# Designing an antibody against Staphylococcus aureus single-stranded DNA-binding protein

Our target is the SSB domain of single-stranded DNA-binding protein from Staphylococcus aureus.

Target sequence: MLNRTILVGRLTRDPELRTTQSGVNVASFTLAVNRTFTNAQGEREADFINIIVFKKQAENVNKYLSKGSLAGVDGRLQTRNYENKEGQRVYVTEVVADSIQFLE

Starting antibody Fv, numbered sequentially along each chain: VH: QVQLVQSGAEVKKPGASVKVSCKGSGYTFTSSRIHWVRQAPGQRLEWIGEIYPKKGAPYYNQKFKGRVTLTVDISASTAYMELSSLRSEDTAVYYCARLRFDFTTGTYRAVWGQGTLVTVSS VL: DVVMTQSPLSLPVTPGEPASISCRSSQSRSPIFAALLFNWYLQKPGQSPQLLIYGGSNRASGVPDRFSGSGSGTDFTLKISRVEAEDVGVYYCMQRLLLSATFGQGTKVEIK

Predicted structure:
Amino acid sequence: MLNRTILVGRLTRDPELRTTQSGVNVASFTLAVNRTFTNAQGEREADFINIIVFKKQAENVNKYLSKGSLAGVDGRLQTRNYENKEGQRVYVTEVVADSIQFLE
Amino acid sequence: QVQLVQSGAEVKKPGASVKVSCKGSGYTFTSSRIHWVRQAPGQRLEWIGEIYPKKGAPYYNQKFKGRVTLTVDISASTAYMELSSLRSEDTAVYYCARLRFDFTTGTYRAVWGQGTLVTVSS
Amino acid sequence: DVVMTQSPLSLPVTPGEPASISCRSSQSRSPIFAALLFNWYLQKPGQSPQLLIYGGSNRASGVPDRFSGSGSGTDFTLKISRVEAEDVGVYYCMQRLLLSATFGQGTKVEIK
Repeated sequence: MLNRTILVGRLTRDPELRTTQSGVNVASFTLAVNRTFTNAQGEREADFINIIVFKKQAENVNKYLSKGSLAGVDGRLQTRNYENKEGQRVYVTEVVADSIQFLE
Repeated sequence: QVQLVQSGAEVKKPGASVKVSCKGSGYTFTSSRIHWVRQAPGQRLEWIGEIYPKKGAPYYNQKFKGRVTLTVDISASTAYMELSSLRSEDTAVYYCARLRFDFTTGTYRAVWGQGTLVTVSS
Repeated sequence: DVVMTQSPLSLPVTPGEPASISCRSSQSRSPIFAALLFNWYLQKPGQSPQLLIYGGSNRASGVPDRFSGSGSGTDFTLKISRVEAEDVGVYYCMQRLLLSATFGQGTKVEIK
């Protein structure tokens, strides 16, 4: 089935790098994606999209990107959920990047 | 005003090294990558590599890997390109450049240094 | 191993005439972002390069509207609707791939 997400934006924070139990590197970050229009108050709002990326690209993201970096993301939407400390089911939507392009 | 000001021309012998400086001003030095590009006489522009000052992480064109070293001095807002084992083919003008997208204006801004002539001759 | 191929390599023009320069990339890892990675630079005689067009089609600040860029994928075009004497110099296309950048051979525009 078709699932494709394409984003250009800036990192809101430095990426976080971790390694899975099987030894796979995973990087995560949030991308601020500006809307193409301004609202009624003349302000350009942004969407904040969670990104994860694996393996070599995770290493590259961690090494070469930081807060404020401009990046392109080509990937797919993925959902997951977990139970928080208060017993509530939390649903997270994120983009699993197939490729990351450095744009600056 | 954003500026990149480079060190002066150099004359070197084959086998020597050269270190070209590029001082940035008018912006937050750590916020942008610095690219290095050269141009031999009558030849095309050739990308050498880039460095991200905040991370200190250089990335090199494979052609120059092992002979080029990119570094920064954040306190001096200065980037450096060092090229070792110089050959006559390395005679070129060496440029530093900064490219940044400004979401407020929706435009890219590019600033190039004035260039540094490096002449390698016996 | 990206190769950027410009055509023509030499372009003599009469002032007031249109000019067109093409550039082809040998590959694009991410076709969706190909235009965003694609810039045109002008190097006037004795000067540093200056950005003309970024993202395939957007004029940089201070660039006259007689310059326009178009294209997608691996094929891009720079057009000058009416060449002026100040437009002489060498025009370079450039594409980034991942962290690296590659320039075309250059197109020398000169007044005939």

Every structure and binding effect here comes from a prediction model, so treat each as a presumably sensible guess rather than a measurement.

## Around target R10, E104 and I6

We begin with heavy-chain R100H and light-chain S30E+I32L. R100 forms a salt bridge with target E104, close to the like-charged target R10. S30 grazes target D74 and S99, while I32 rests on target I6.

This mutant is predicted to weaken binding greatly. It has no reliable placement on the target, so contacts cannot tell us why. Removing a salt bridge and putting an acid near target D74 are both plausible costs.

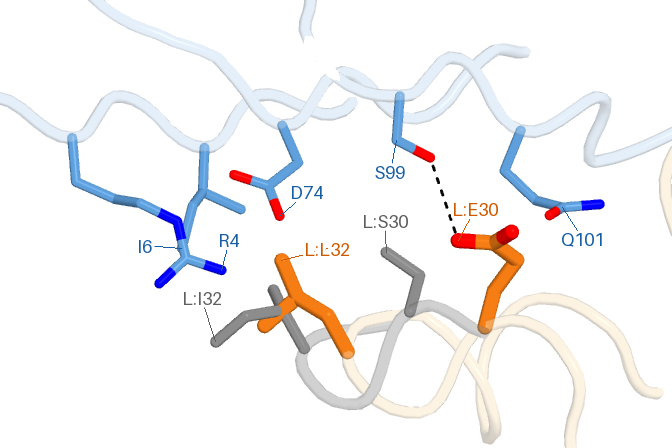
Light-chain S30E+I32L near target I6, D74 and S99, with old side chains gray, new ones orange and target residues blue. Throughout, dashed lines are the polar contacts of just the one model drawn; the text counts only contacts that most of the models share.

The starting design remains the current lead, and we try heavy-chain F101H with light-chain L99Y. F101 lies against target L70, its backbone hydrogen-bonded to target R10 and E104. L99 touches target Y64 and F102.

The pair underperforms in silico. H101 keeps those contacts, while Y99 gives up target Y64 for a hydrogen bond to target N60. Perhaps added polarity suits one of these hydrophobic contacts poorly.

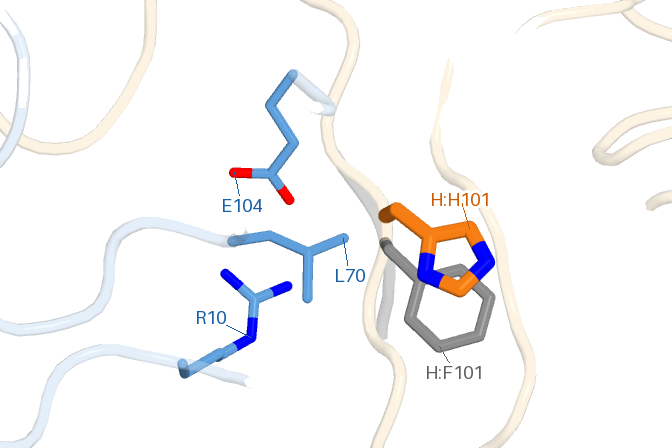
Heavy-chain F101H beside target R10, L70 and E104.

Now take heavy-chain Y108H with light-chain F33L. Y108 hydrogen-bonds to the backbone of target L103, and F33 spreads across target I6, V8, G72, V73, D74 and Q101.

These mutations are predicted to destabilize the complex. H108 finds no lasting partner, and L33 loses target I6 and V8. Both replacements may simply have too little reach.

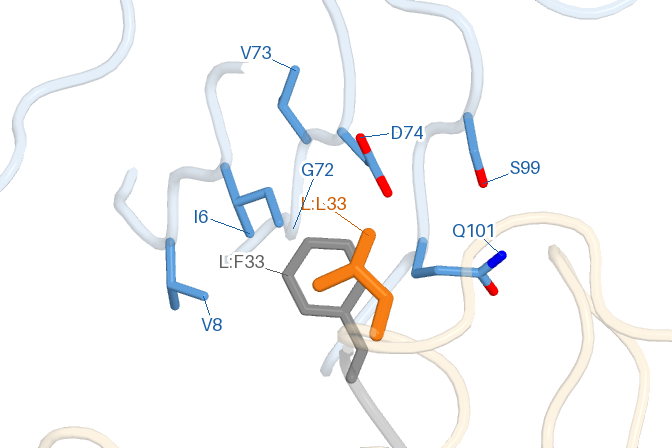
Light-chain F33L among target I6, V8, G72, D74 and Q101.

What about heavy-chain R33Y+R100H? R33 donates a hydrogen bond to the backbone of target Y64, and R100 pairs with target E104.

The combination is computed to be unfavorable. Y33 preserves the backbone bond and leans on target E104, but H100 only skims target R10 and E104. The missing salt bridge is a likely cost, although heavy-chain Y52 also loses its bond to target S66.

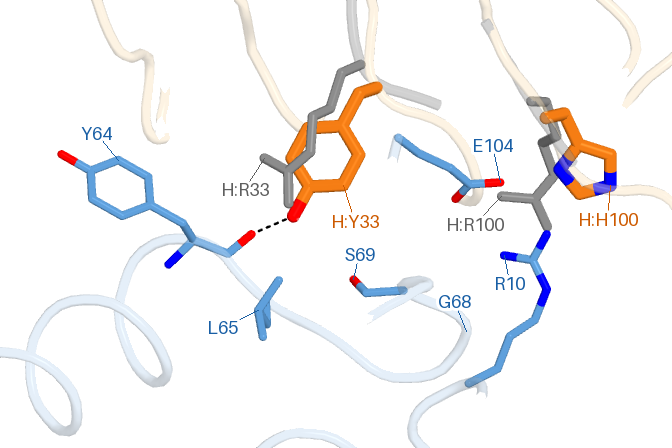
Heavy-chain R33Y+R100H with target R10, Y64 and E104.

## Around target Y64 and S66

Next comes heavy-chain R33M+Y52V+F101V. R33 bonds to the target Y64 backbone, Y52 touches target Y64 and hydrogen-bonds to target S66, and F101 covers target L70.

Binding is predicted to weaken. V101 retains the old contacts, but M33 now rests on target E104, and V52 touches only target Y64. Neither of those two side chains can replace the lost hydrogen bonds, which may explain the result.

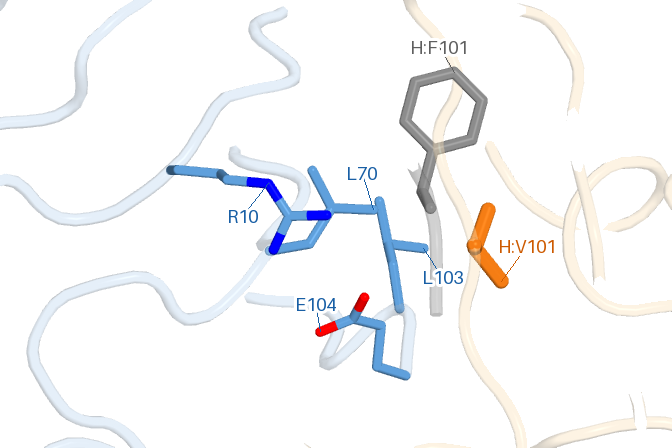
Heavy-chain F101V near target R10, L70, L103 and E104.

With heavy-chain Y52R+R100Y, we replace the tyrosine lying against target Y64 and S66, and the arginine paired with target E104.

This mutant underperforms by a wide margin in silico. Its position on the target is too uncertain to assign contacts, though we might suspect the cost of disturbing two polar anchors together.

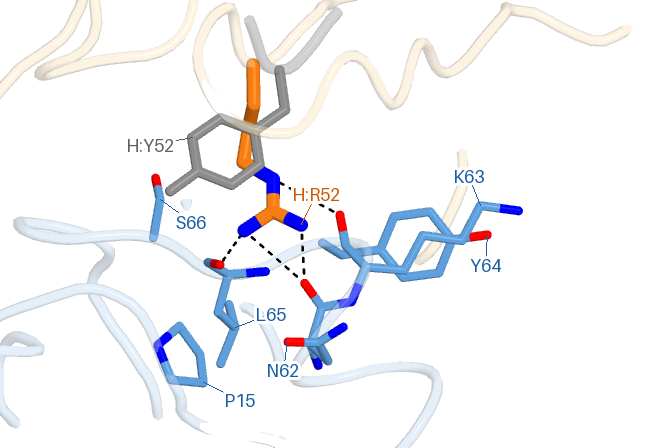
Heavy-chain Y52R near target K63, Y64 and S66, with the old binder laid onto the new pose.

Heavy-chain R33V+R100G changes the arginines that reach the target Y64 backbone and target E104, respectively.

The pair is predicted to destabilize the complex, and again no trustworthy arrangement emerges. Glycine cannot form a salt bridge and may loosen the loop, but that is inference from chemistry alone.

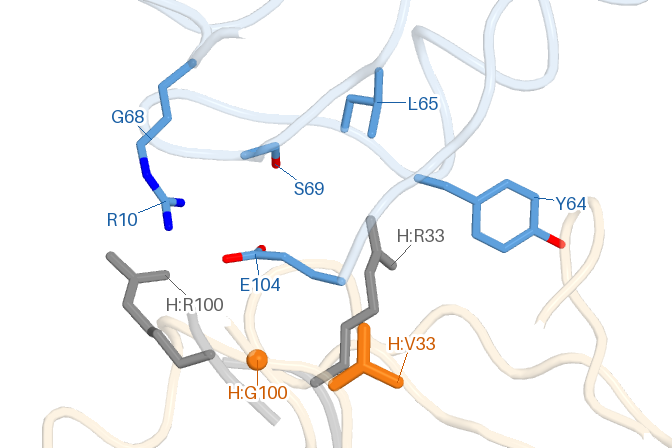
Heavy-chain R33V+R100G with target R10, Y64 and E104.

Consider heavy-chain Y52M with light-chain R96M. Y52 contacts target Y64 and S66, while R96 hydrogen-bonds to the backbone of target E104.

Together they are computed to be unfavorable. M52 makes no persistent contact, and M96 merely brushes target Q101. Both sites probably prefer a side chain that can donate a hydrogen bond.

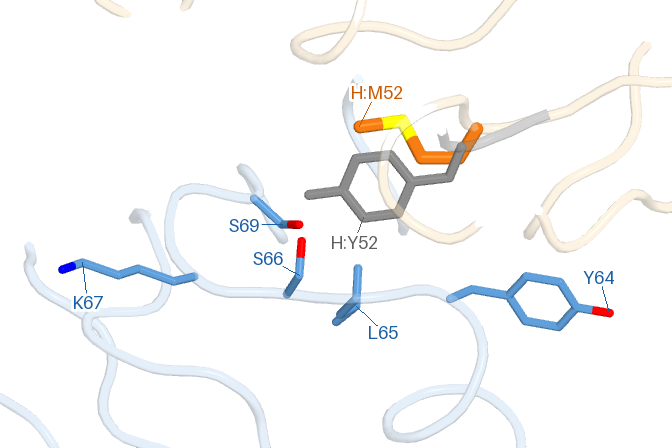
Heavy-chain Y52M beside target Y64, S66 and S69.

## The target's strands and neighboring loops

Still working from the starting design, we combine heavy-chain F103L with light-chain R29I+L37A. F103 sits against target N34 and L70, R29 has no regular partner, and L37 touches target L103.

This mutant slightly outperforms in silico and becomes the current lead. The new side chains make only glancing contacts. Elsewhere, light-chain S30 gains a hydrogen bond to target D74, and light-chain R96 meets target F102 and bonds through its backbone to target Q101. Smaller side chains may let the light chain settle closer, but we cannot credit any one mutation.

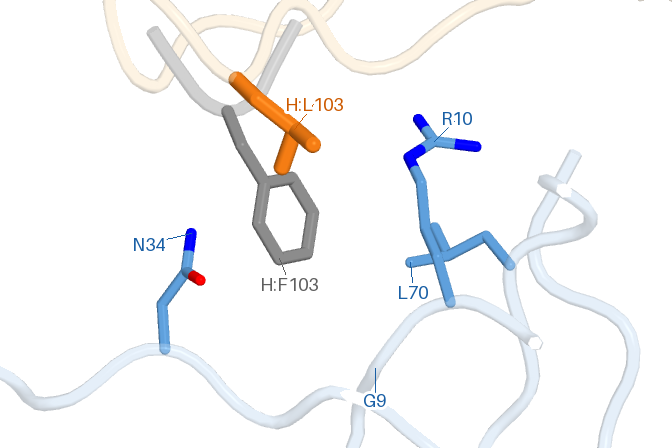
Heavy-chain F103L among target G9, R10, N34 and L70.

Onto that background go heavy-chain E50Y+Y52T and light-chain F33Y. E50 just reaches target E104, Y52 now hydrogen-bonds to target S66 and S69, and F33 covers the patch around target I6 and G72.

The mutations are predicted to weaken binding. Y50 and T52 both meet target Y64, with T52 bonding to its backbone. Y33 bonds to the target D74 backbone but leaves target I6. These gains apparently fail to repay that loss and the missing bonds to the target serines.

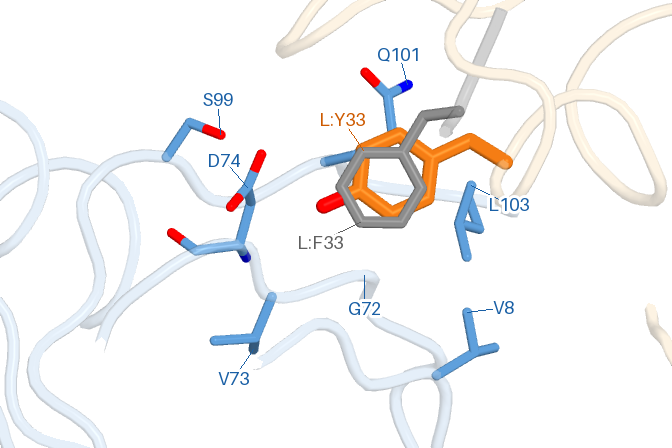
Light-chain F33Y near target V8, G72, D74 and Q101.

We turn to heavy-chain L99F+F101Y. L99 grazes target E104, while F101 rests on target L70 and makes backbone bonds to target R10 and E104.

The pair is predicted to stabilize the complex, so both mutations join the current lead. F99 presses against target E104, Y101 preserves the old contacts, and heavy-chain H35 gains a bond to the target E104 backbone. A snugger fit around that residue seems to outweigh a lost salt bridge between heavy-chain K54 and target D14.

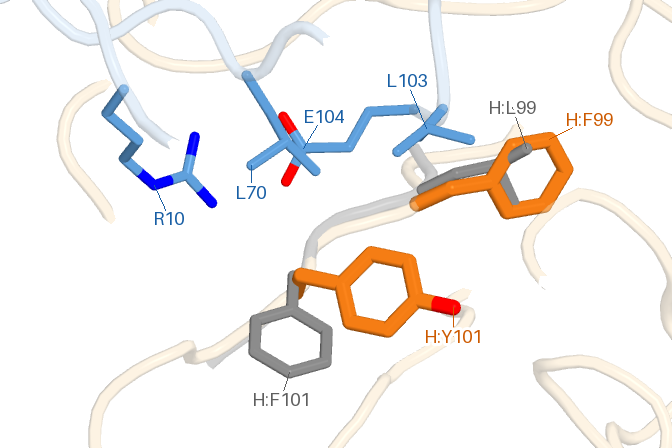
Heavy-chain L99F+F101Y with target R10, L70, L103 and E104.

Now we try heavy-chain Y52N+T104D. Y52 bonds to target S66 and S69, and T104 lightly touches target N34 and R44.

This mutant is predicted to strengthen binding, and we carry it forward as the current lead. N52 hydrogen-bonds to both target S66 and the target Y64 backbone, which suggests that a compact amide fits here. D104 only skims target R44, though their opposite charges may help. We cannot separate the two contributions.

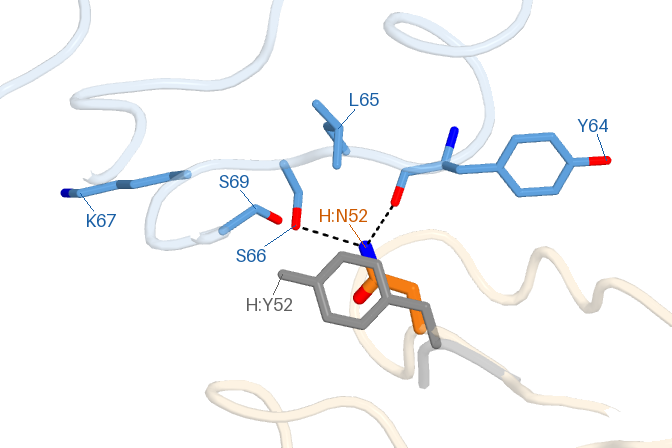
Heavy-chain Y52N beside target Y64, S66 and S69.

## Along target I100 to E104

Here we pair heavy-chain R33V with light-chain L98Q. R33 bonds to the target Y64 backbone and now touches target F102. L98 sits at the fringe of target I100, Q101 and F102.

Predicted binding is about the same, and the current lead stays. V33 scarcely reaches target E104, whereas Q98 hydrogen-bonds to target Q57 and the target I100 backbone. The new bonds may offset the arginine's lost contacts.

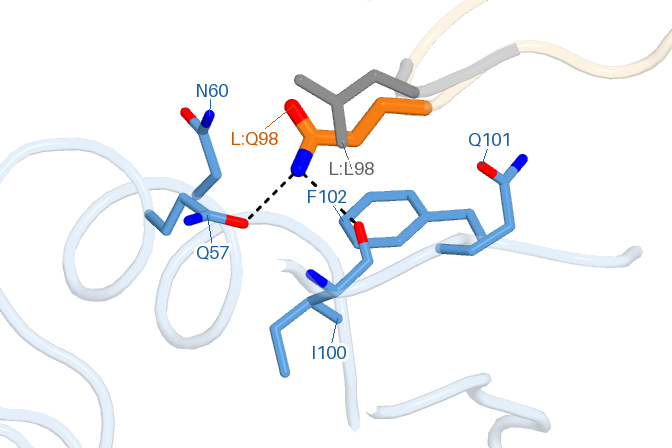
Light-chain L98Q near target Q57, I100, Q101 and F102.

In light-chain R96K+L98Q, the loosely engaged L98 changes alongside R96, which lies against target F102 and L103 and hydrogen-bonds to target Q101 and E104.

The effect is computed to be roughly neutral, so neither mutation is kept. K96 retains both bonds and adds one to the target F102 backbone, while Q98 bonds to the target I100 backbone. Lost packing, including that of heavy-chain F99 on target E104, may cancel the gain.

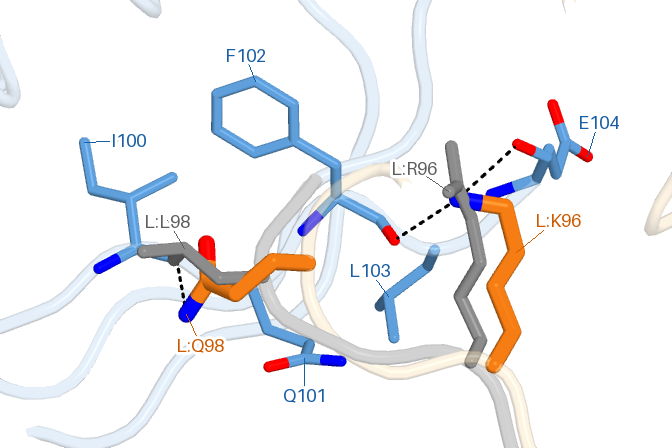
Light-chain R96K+L98Q along target I100 to E104.

Take heavy-chain R33M+A57I with light-chain L36W. R33 engages target Y64 and F102, A57 sits against target K63 and Y64, and L36 touches target L103.

In silico, this mutant underperforms the current lead. M33 touches target Y64 without a hydrogen bond, I57 keeps the same partners, and W36 adds target V8. However, light-chain R96 loses its backbone bond to target Q101, so the extra bulk may be displacing useful contacts.

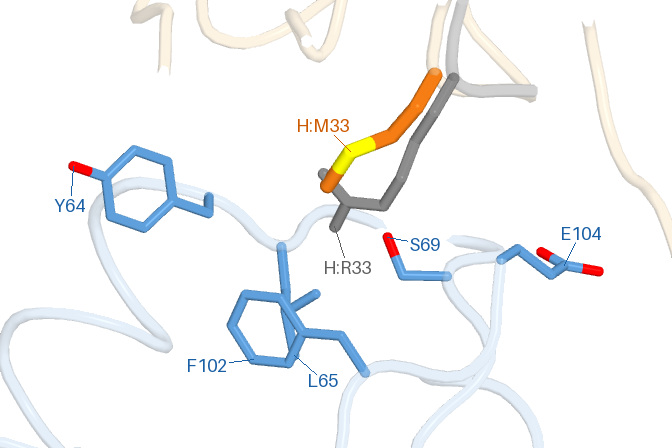
Heavy-chain R33M among target Y64, F102 and E104.

## The whole interface

The best design carries heavy-chain Y52N+L99F+F101Y+F103L+T104D and light-chain R29I+L37A. Together, these mutations are predicted to strengthen binding greatly over the start, and the interface is modelled with confidence.

Final sequence: VH: QVQLVQSGAEVKKPGASVKVSCKGSGYTFTSSRIHWVRQAPGQRLEWIGEINPKKGAPYYNQKFKGRVTLTVDISASTAYMELSSLRSEDTAVYYCARFRYDLDTGTYRAVWGQGTLVTVSS VL: DVVMTQSPLSLPVTPGEPASISCRSSQSISPIFAALAFNWYLQKPGQSPQLLIYGGSNRASGVPDRFSGSGSGTDFTLKISRVEAEDVGVYYCMQRLLLSATFGQGTKVEIK

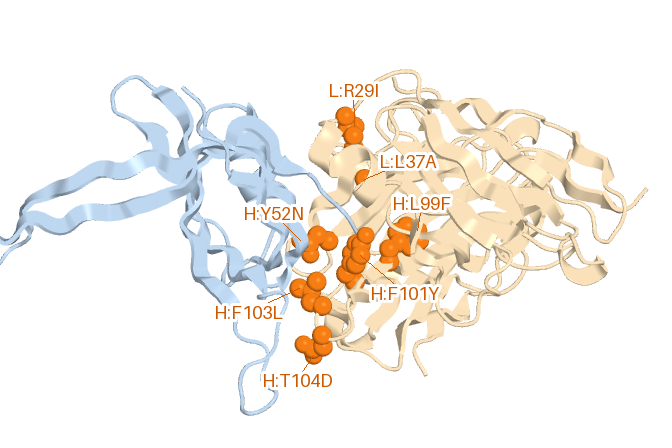
The final complex, with the target pale blue, the binder pale orange and the mutated side chains as orange spheres.

So what does this target want? Our mutations always come in groups, so preferences at single positions remain inferences.

Around target R10, L70 and E104, the predictions favor aromatic rings at heavy-chain 99 and 101, with the backbone of 101 making the hydrogen bonds. They also favor keeping heavy-chain R100. Every mutant replacing it underperforms, although its salt bridge is absent from the final design and cannot be the whole explanation.

At target Y64 and S66, they favor hydrogen bonding, with asparagine at heavy-chain 52 reaching both. Arginine is a reasonable choice at heavy-chain 33, though valine is tolerated alongside light-chain L98Q.

On the target's strands and tail, the predictions favor phenylalanine at light-chain 33, where leucine and tyrosine both lose target I6. They also favor a positively charged donor at light-chain 96, and leucine at light-chain 99 against target Y64 and F102. Smaller side chains appear acceptable at heavy-chain 103 and light-chain 37.

They discourage stripping several polar anchors at once, and adding bulk or hydrogen bonds at the expense of contacts already in place.